The target is a bacterial Fis family transcriptional regulator, or possibly one domain of it. The site is a polar, largely basic surface made of helices and the short loops between them.

Target sequence: MKSSNPQIGSAFDDYLEAEDLLTEANEIAIKRVIAWQLQQEITSKQMTKTSVAKAMGTSRAAVDRLLDPTNTSVTLNTLGKAASVLGKRIKIELVEG

Starting antibody Fv: VH: QVQLQQSGPELVRPGASVKMSCKASGYTLTDDETHWVKQRPGQALEWIGMIDPSDDKTTLNQKFRGKATLNVDKSSNTAYMQLSSLTSEDSAVYYCARFDVDVDYWGQGTTLTVSS VL: DIQMTQSPASLSASVGETVTITCRASENIKDALTWYQQKQGKSPQLLVYNAKNLKEGVPSRFSGSGSGTQFSLKINSLQPEDFGGYFCQHYLMVPFTFGGGTKLEVK

Modelled complex:
């Protein structure tokens, strides 16, 4: 049995479930921002997704995955290549939770 | 295998419009951009524009704004280009193309003749 | 727009000779250059992508070189099937533009 105080035990269990879903939601939110920024740079430089793929030495499908806001399986290497092709750098910070 | 099959030759009068087709097989048009290129005899090729049906984005060469309109019918996996207000300067071979990293796919071309 | 200047416009050569075709870009296009062959009445065929990379199946007598604003296509030991049209294209940004072409004819 969880807690003799149902609000404390239930809130903690809900928090744990929400943390799992929140982690996935945070990854999607981060990816949405990065994907949007990359798309804005492609547009501002008058490039096409094919131009980016060729410059990165990768497939159009890989660029589509990179720009898909729901695909969080991108590597730091791929992000770094894309940023470099677009004349940008990536800054990542760990912040207090 | 990837193929782009274009519609047949067109003979039209000045001032008319024409709509050309480019049917893709071996891939789905939403997987890539479709590009259109004009070639007049003895002249350099000209890029007309492209359409990316994954987000319906169309980009035209400024020279062809108001002249060319690009569309895709996803259900038939066919790209279309319409040319309006035709003049003799529009007489050319028109290609559709898919540009991949290490391989390109070109249609066989559609010859347009604008004659009074 | 980025202009591509290709030379020569016409070139006569014999089988077995080595020829070089050049393209100059009006701006730095890095390696964003493709070389095509086009036979009369046919669609363009990719030879070299990213300035230097030979497409699979293209004979090794073809080679691309250059970066930035100056690019070359070299054909060593010409074969009968090599005569025809050649042109470059940049794809750094839209609009894509093409070189004026080179007609390679048998002497």
């Amino acid at each position: 049995m969880k807690s003799s105080n149902p609000q404390i035990g239930s809130a903690f269990d809900d928090y744990l479930e929400a943390e799992d879903l929140l982690t996935e939601a945070n990854e999607i939110a981060i990816k949405r921002v990065i994907a949007w920024q990359l798309q804005q740079e492609i547009t501002s430089k008058q490039m096409t997704k094919t131009s980016v793929a060729k410059a990165m030495g990768t497939s159009r499908a890989a660029v589509d995955r990179l720009l898909d806001p729901t695909n969080t399986s991108v590597t730091l290497n791929t992000l770094g290549k894309a940023a470099s092709v677009l004349g940008k750098r990536i800054k990542i910070e760990l912040v207090e939770g | 295998q990837v193929q782009l099959q274009q519609s047949g030759p067109e003979l039209v009068r000045p001032g008319a419009s024409v709509k050309m087709s480019c049917k893709a097989s071996g891939y789905t048009l939403t997987d890539d951009e479709t590009h259109w290129v004009k070639q007049r005899p003895g002249q350099a090729l000209e890029w007309i524009g492209m359409i990316d049906p994954s987000d319906d984005k169309t980009t035209l060469n400024q020279k062809f704004r108001g002249k060319a309109t690009l569309n895709v019918d996803k259900s038939s996996n066919t790209a279309y280009m319409q040319l309006s207000s035709l003049t003799s300067e529009d007489s050319a071979v028109y290609y559709c193309a898919r540009f991949d990293v290490d391989v390109d796919y070109w249609g066989q071309g559609t010859t347009l003749t604008v004659s009074s | 727009d980025i202009q591509m200047t290709q030379s020569p416009a016409s070139l006569s050569a014999s089988v077995g000779e080595t020829v070089t075709i050049t393209c100059r870009a009006s701006e730095n296009i890095k390696d964003a250059l493709t070389w095509y062959q086009q036979k009369q009445g046919k669609s363009p065929q990719l030879l070299v992508y990213n300035a230097k990379n030979l497409k699979e199946g293209v004979p090794s007598r073809f080679s691309g070189s250059g970066s930035g604003t100056q690019f070359s296509l070299k054909i060593n030991s010409l074969q009968p099937e090599d005569f025809g049209g050649y042109f470059c294209q940049h794809y750094l940004m839209v609009p894509f533009t093409f070189g004026g072409g080179t007609k390679l004819e048998v002497k």

No experiment stands behind these structures or binding outcomes; all are computed predictions. Numbering runs sequentially along each chain. Binder residues are marked heavy or light, and all others belong to the target.

In the starting model, acidic heavy-chain residues face the target's Lys49 and Arg60, while light CDR3 runs past Gln46, Thr48, Ser51 and Lys54. Each candidate is made from, and compared with, the parent sequence, meaning the best design so far.

## Heavy D31S

Does heavy D31S compromise predicted binding?

Result: No, it roughly matches the parent sequence, which stays in place. Heavy Asp31 only grazes Arg60 and Asp64, and serine still grazes Arg60. Neighbouring heavy Asp32 stops packing against Arg60, at little apparent cost. The charge at this edge of CDR1 seems dispensable.

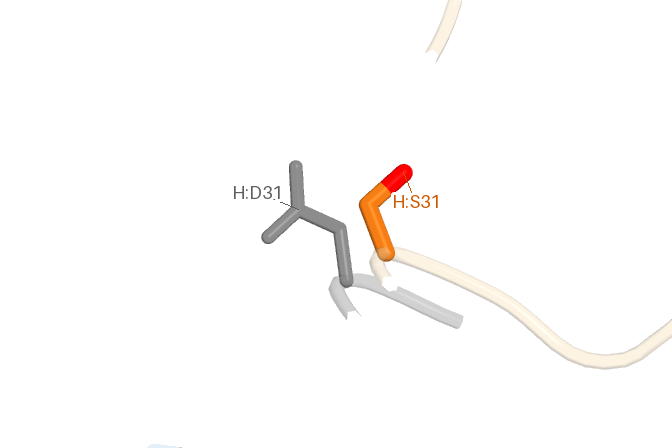
Heavy D31S, with the old side chain gray and the new one orange; target residues, blue in close-ups, are too distant to appear here. Here and below, any dashes link polar atoms that lie close in one sampled model; the discussion ignores those that don't recur across predictions.

## Heavy L29F and light M93L

Suppose a colleague expects heavy L29F with light M93L to bind more poorly. Does the prediction agree?

Result: Yes, predicted binding is weaker, and the pair is set aside. Heavy position 29 makes no lasting target contact with either side chain, and light Leu93 rests against Gln46 as methionine does. The losses lie elsewhere: heavy Asp32 gives up its hydrogen bond to Thr50 and salt bridge to Arg60, and heavy Glu33 its hydrogen bond to Thr48. The larger phenylalanine may shift heavy CDR1, but neither mutation is tested alone.

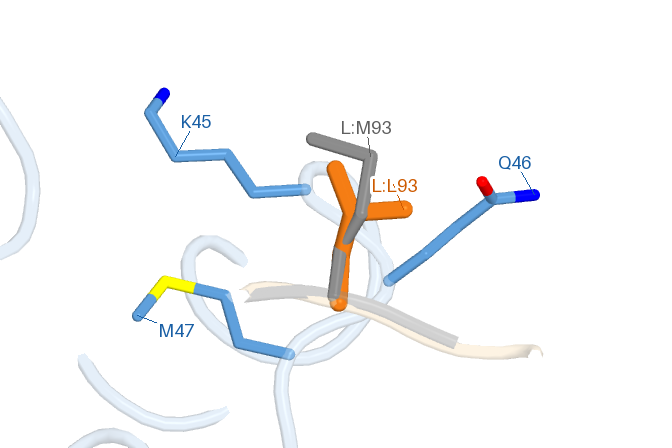
Light M93L beside target Lys45, Gln46 and Met47.

## Heavy E33Q and light Y91H

Briefly, what do heavy E33Q and light Y91H do to binding?

Result: They impair it greatly in the prediction and are dropped. Heavy Glu33 hydrogen-bonds to Thr48, Thr50 and the backbone of Lys49 and Thr50, and forms a salt bridge with Arg60. Light Tyr91 lies against Ser51 and Lys54. The candidate cannot be placed reliably, so its contacts are unknown. Glutamine lacks the charge and one acceptor oxygen of glutamate, a plausible cause, though the histidine may contribute.

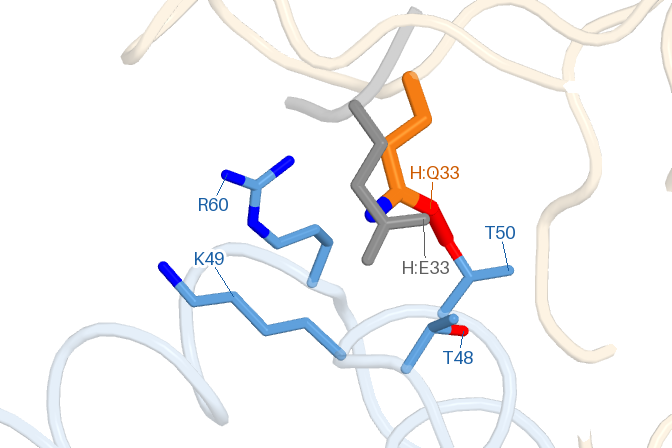
Heavy E33Q with target Thr48, Lys49, Thr50 and Arg60.

## Light F96L

Would dropping light F96L mean missing a better binder?

Result: No, it is predicted to bind about the same and is not kept. Light Phe96, in CDR3, sits against Thr48, whereas the smaller leucine finds no consistent contact. Heavy Asp32 also loses its packing with Arg60. The ring appears to contribute little here.

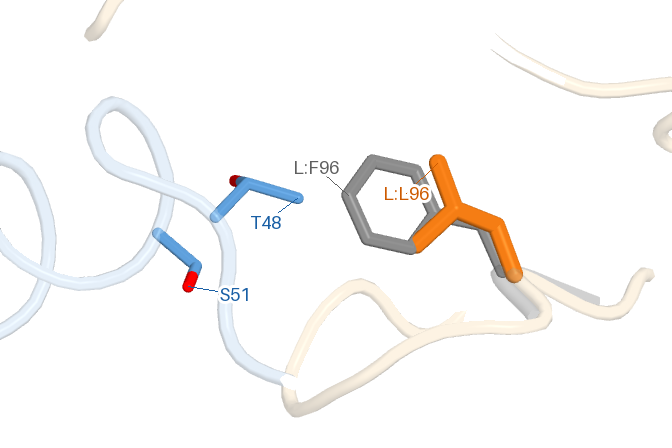
Light F96L near target Thr48 and Ser51.

## Light F96Y

What binding outcome should we expect from light F96Y?

Result: Likely comparable to the parent sequence, so phenylalanine stays. Tyrosine keeps the packing against Thr48 and adds a hydrogen bond to it. Polar groups give up bonds to water when they pair, which may cancel the gain.

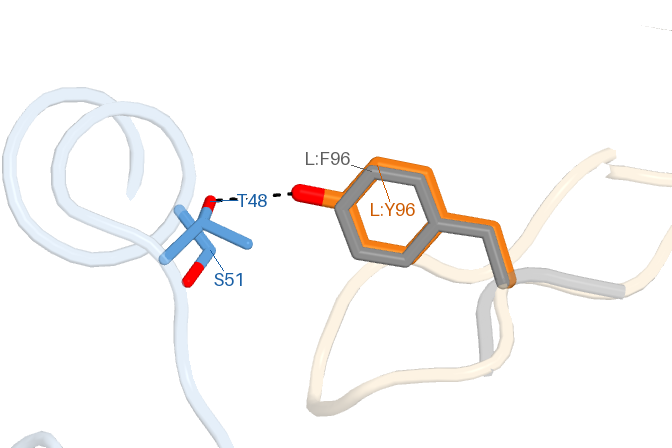
Light F96Y near target Thr48 and Ser51.

## Heavy D32E

If heavy D32E were made, would the antibody lose its grip?

Result: No, its modelled grip tightens, and this becomes the parent sequence. Heavy Asp32 hydrogen-bonds to Thr50 and meets Arg60 through both packing and a salt bridge. Glutamate, one methylene longer with the same charge, retains only the packing. The contacts do not explain the improvement.

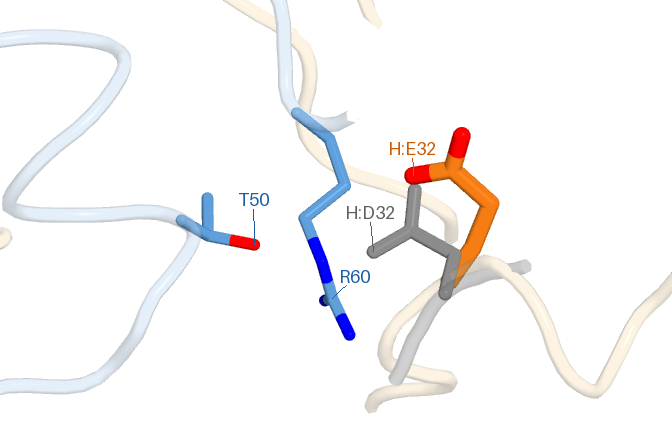
Heavy D32E with target Thr50 and Arg60.

## Heavy D100Y

Does heavy D100Y compromise binding relative to the parent sequence?

Result: Yes, predicted binding suffers severely, and aspartate stays. The backbone of heavy Asp100 hydrogen-bonds to Lys54, which tyrosine merely brushes. Heavy Val101 loses its own backbone bond to Lys54, and heavy Glu33 its packing against Thr48. A side chain can matter even when the backbone makes the contact: aspartate may hold heavy CDR3 in shape, and its charge suits the nearby lysine.

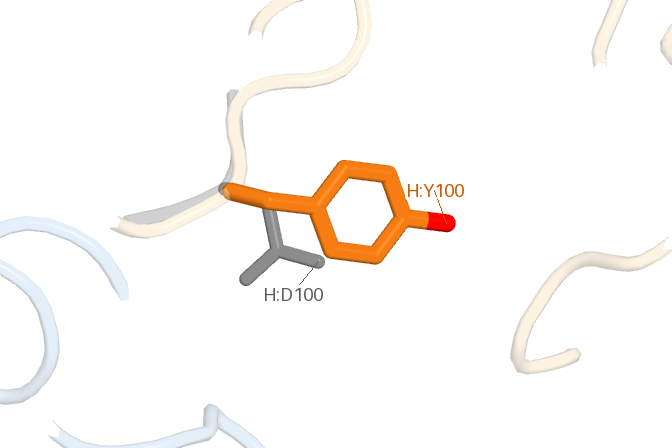
Heavy D100Y, with no target residue near enough to draw.

## Heavy M50A

Is it true, as a colleague might argue, that heavy M50A binds more poorly?

Result: Yes, far more poorly by prediction, so it is discarded. Heavy Met50, in CDR2, presses against Thr48, while the alanine candidate has no dependable bound arrangement. Shortening the side chain probably leaves a hollow beside the threonine or removes support from adjacent loops.

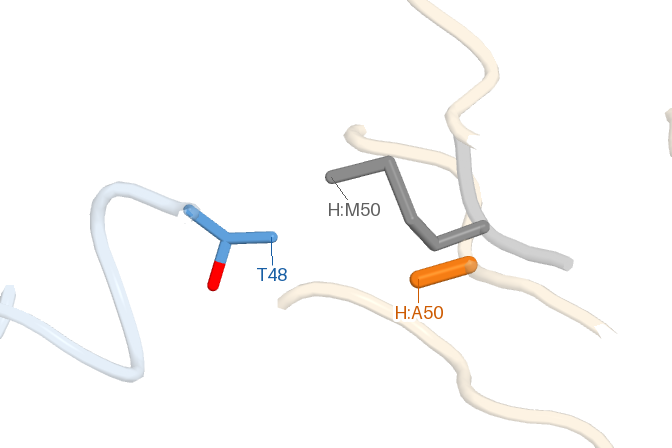
Heavy M50A beside target Thr48.

## Light V94H

In short, how does light V94H affect binding?

Result: It sharply impairs computed binding and is not kept. Light Val94 nestles against Gln46, and their backbones share a hydrogen bond. Histidine loses both contacts and leans on Thr48, while heavy Glu33 loses its bond and packing there and replaces heavy Glu32 against Arg60. Light Asn50 gains packing with Lys54, but heavy Asp52 comes near the like-charged Asp64. The larger ring seems to unsettle the whole interface.

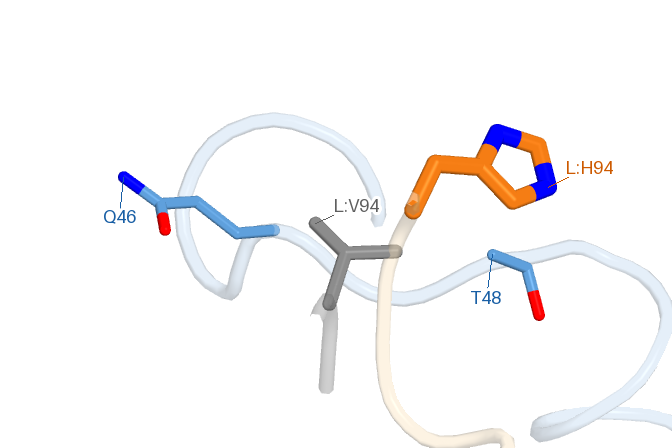
Light V94H with target Gln46 and Thr48.

## Heavy D104N

If we left heavy D104N off the panel, would we miss a better binder?

Result: No, predicted binding declines, so we drop it. In this parent sequence, heavy Asp104 of CDR3 forms a salt bridge with Lys54, which neutral asparagine hardly reaches. Also lost are the bond from light Asn50 to the Lys54 backbone and the packing of heavy Glu32 with Arg60 and heavy Val101 with Gly57. Since the two side chains are similar in size, charge is the likely difference.

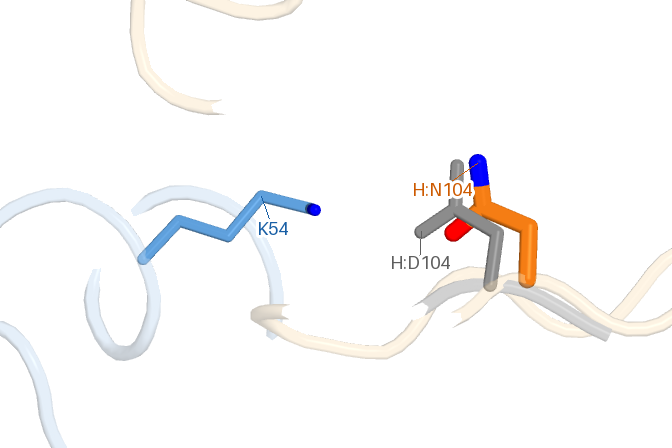
Heavy D104N beside target Lys54.

## Heavy K57R and light A32M

What is the expected outcome of heavy K57R together with light A32M?

Result: Binding is predicted to improve, and both join the parent sequence. Neither original residue holds a stable target contact. Heavy Arg57 just skims Thr43, whereas light Met32 reaches from CDR1 to Ser51 and Ala55. Heavy Glu32 stops packing against Arg60. A flexible, nonpolar methionine covering small helix residues is an attractive explanation, but the gain belongs to the pair.

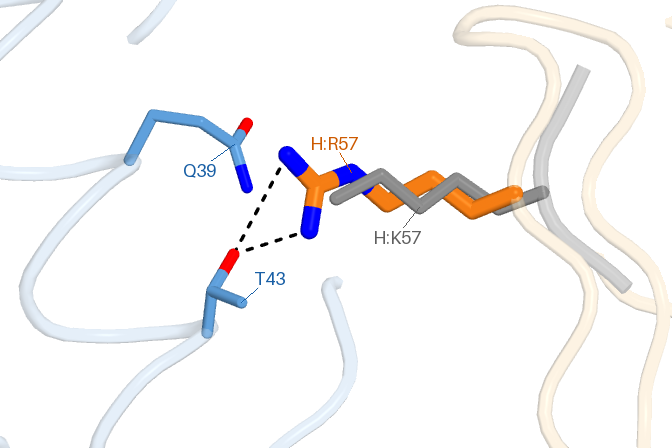
Heavy K57R near target Gln39 and Thr43.

## Light V94H in a new background

Would light V94H loosen the grip of this updated parent sequence?

Result: Yes, the predicted grip loosens greatly, and valine stays. This time histidine preserves valine's backbone bond and packing with Gln46. It also meets Thr48, however, and both heavy Met50 and light Phe96 lose their packing there. In both backgrounds, histidine appears to crowd out the threonine's other partners.

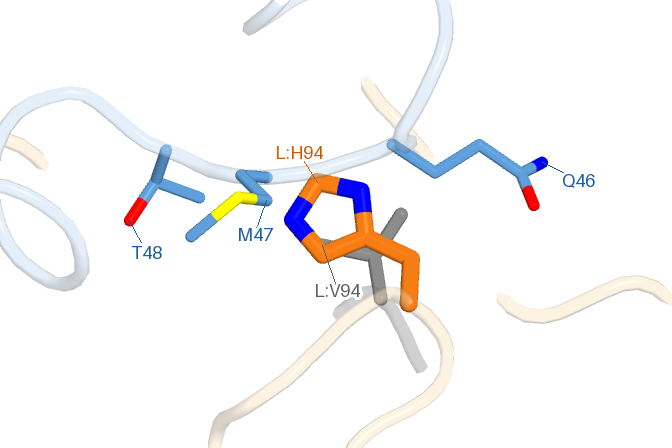
Light V94H with target Gln46, Met47 and Thr48.

## Light M93S

Is binding compromised by light M93S?

Result: No, computed binding is about level, and the parent sequence stands. Serine lies against Gln46 just as methionine does, suggesting that this CDR3 contact needs no long hydrophobic side chain.

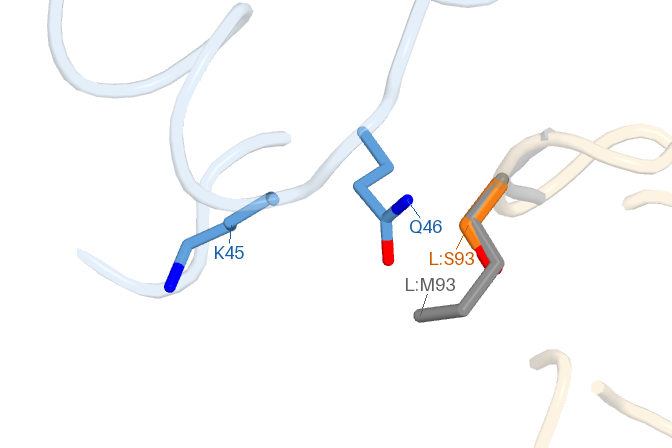
Light M93S beside target Lys45 and Gln46.

## Heavy E32D

A colleague suspects that the reversal, heavy E32D, weakens binding. Would you agree?

Result: No, predicted binding is comparable, and glutamate is retained. Heavy Glu32 by now only brushes Arg60. Aspartate restores the salt bridge and the hydrogen bond to Thr50, while heavy Val101 loses its backbone bond to Lys54. Glutamate's earlier advantage may depend on the surrounding sequence.

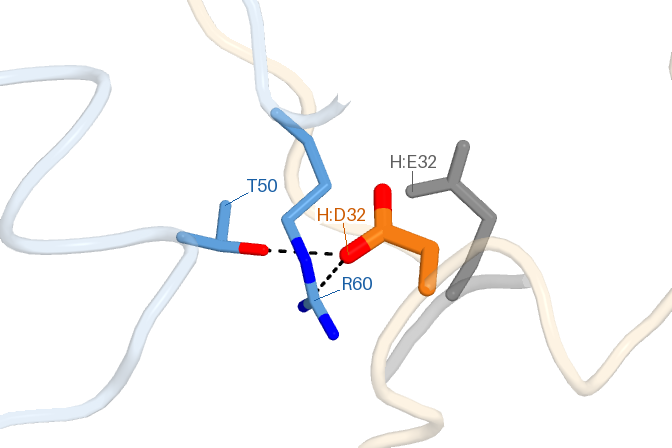
Heavy E32D with target Thr50 and Arg60.

## Light Y91W

Briefly, what does light Y91W mean for binding?

Result: It improves predicted binding and enters the parent sequence. Tyrosine contacts Ser51 and Lys54, whereas tryptophan spans Thr50 and Lys54. Light Met32 gains packing with Lys54 and light Phe96 with Ser51, although heavy Val101 loses its backbone bond to Lys54. The broader ring may help enclose the lysine's hydrocarbon stem.

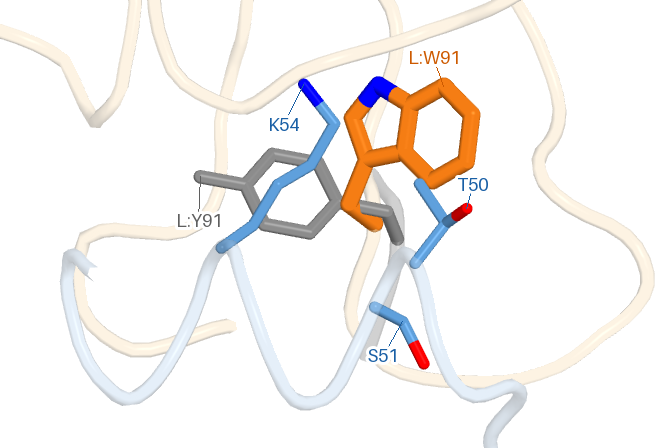
Light Y91W with target Thr50, Ser51 and Lys54.

## Light W91Q

Would passing over light W91Q cost us a better binder?

Result: No, modelled binding is about the same, and tryptophan stays. Glutamine gives up Thr50 but still lies against Lys54 and now hydrogen-bonds to it. Backbone bonds form from heavy Val101 to Lys54 and light Leu92 to Ser51, while light Phe96 loses its Ser51 packing. Polar bonds apparently make up for the missing ring.

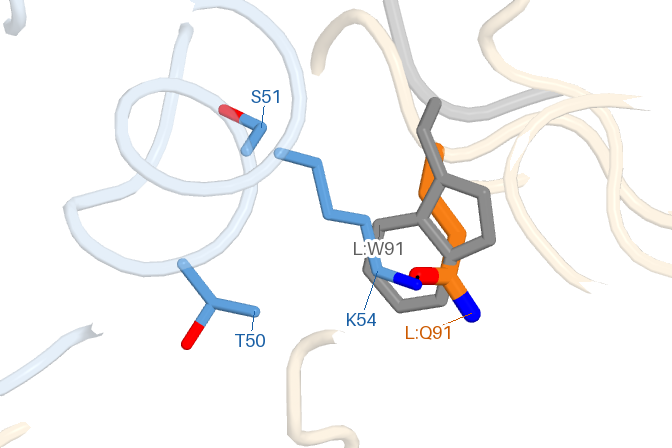
Light W91Q with target Thr50, Ser51 and Lys54.

## Heavy F99R and light M32E

What should we expect from heavy F99R combined with light M32E?

Result: Binding is predicted to be greatly impaired, and neither is kept. Heavy Phe99 has only glancing contact with Thr50 and Lys54, while light Met32 covers Ser51, Lys54 and Ala55. The candidate yields no trustworthy complex. Arginine might repel Lys54, or glutamate might be costly to bury, but their effects cannot be separated.

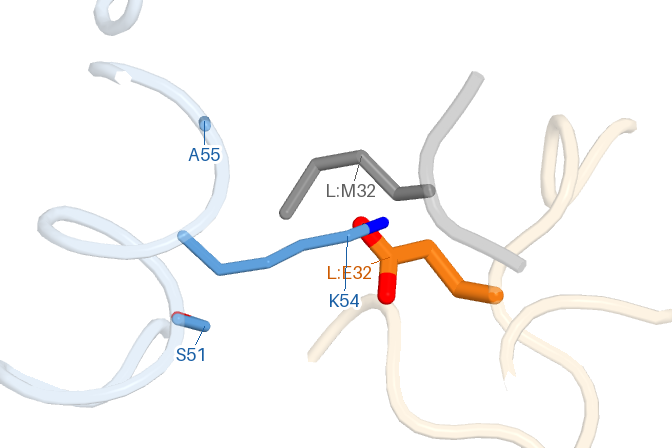
Light M32E with target Ser51, Lys54 and Ala55.

## What this target wants

The best design carries heavy D32E, heavy K57R, light A32M and light Y91W. It is predicted to bind far better than the start, with a confidently modelled interface.

Final sequence: VH: QVQLQQSGPELVRPGASVKMSCKASGYTLTDEETHWVKQRPGQALEWIGMIDPSDDRTTLNQKFRGKATLNVDKSSNTAYMQLSSLTSEDSAVYYCARFDVDVDYWGQGTTLTVSS VL: DIQMTQSPASLSASVGETVTITCRASENIKDMLTWYQQKQGKSPQLLVYNAKNLKEGVPSRFSGSGSGTQFSLKINSLQPEDFGGYFCQHWLMVPFTFGGGTKLEVK

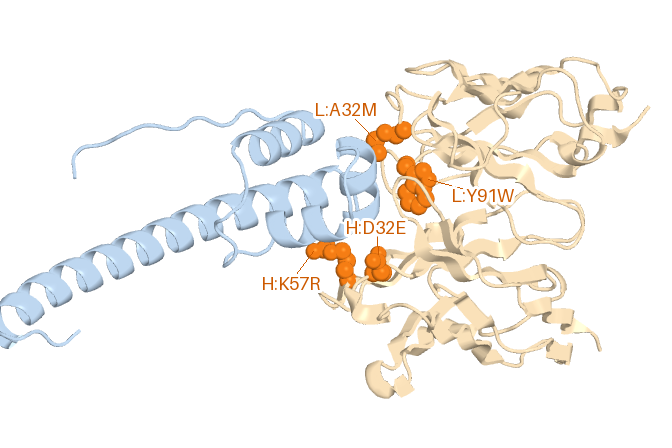
The final complex, with the target pale blue, the binder pale orange and side chains that differ from the start as orange spheres.

The predictions favor a binder that holds the stretch from Gln46 to Ala55. Around Thr48 to Thr50, they favor the carboxylate of heavy Glu33, though it is only changed as part of a pair, and the long nonpolar side chain of heavy Met50. Compact light Val94 pairs with the Gln46 backbone. Nearby, heavy Asp52 offers Arg60 an opposite charge, and heavy Ser54 hydrogen-bonds to Lys49 and Arg60.

Around Lys54, they favor aspartates at heavy 100 and 104, packing from heavy Val101 and a hydrogen bond from light Asn50. Light 91 does well with either tryptophan's broad ring or glutamine's amide, and light Met32 is favored in combination with heavy Arg57. Heavy 31, light 93 and light 96 tolerate the single mutations tried.

The predictions argue against crowding Thr48 from light 94, trimming heavy 50 to alanine, placing a bulky ring at heavy 100 or neutralizing heavy 104. They also disfavor the pairs heavy L29F with light M93L, heavy E33Q with light Y91H, and heavy F99R with light M32E.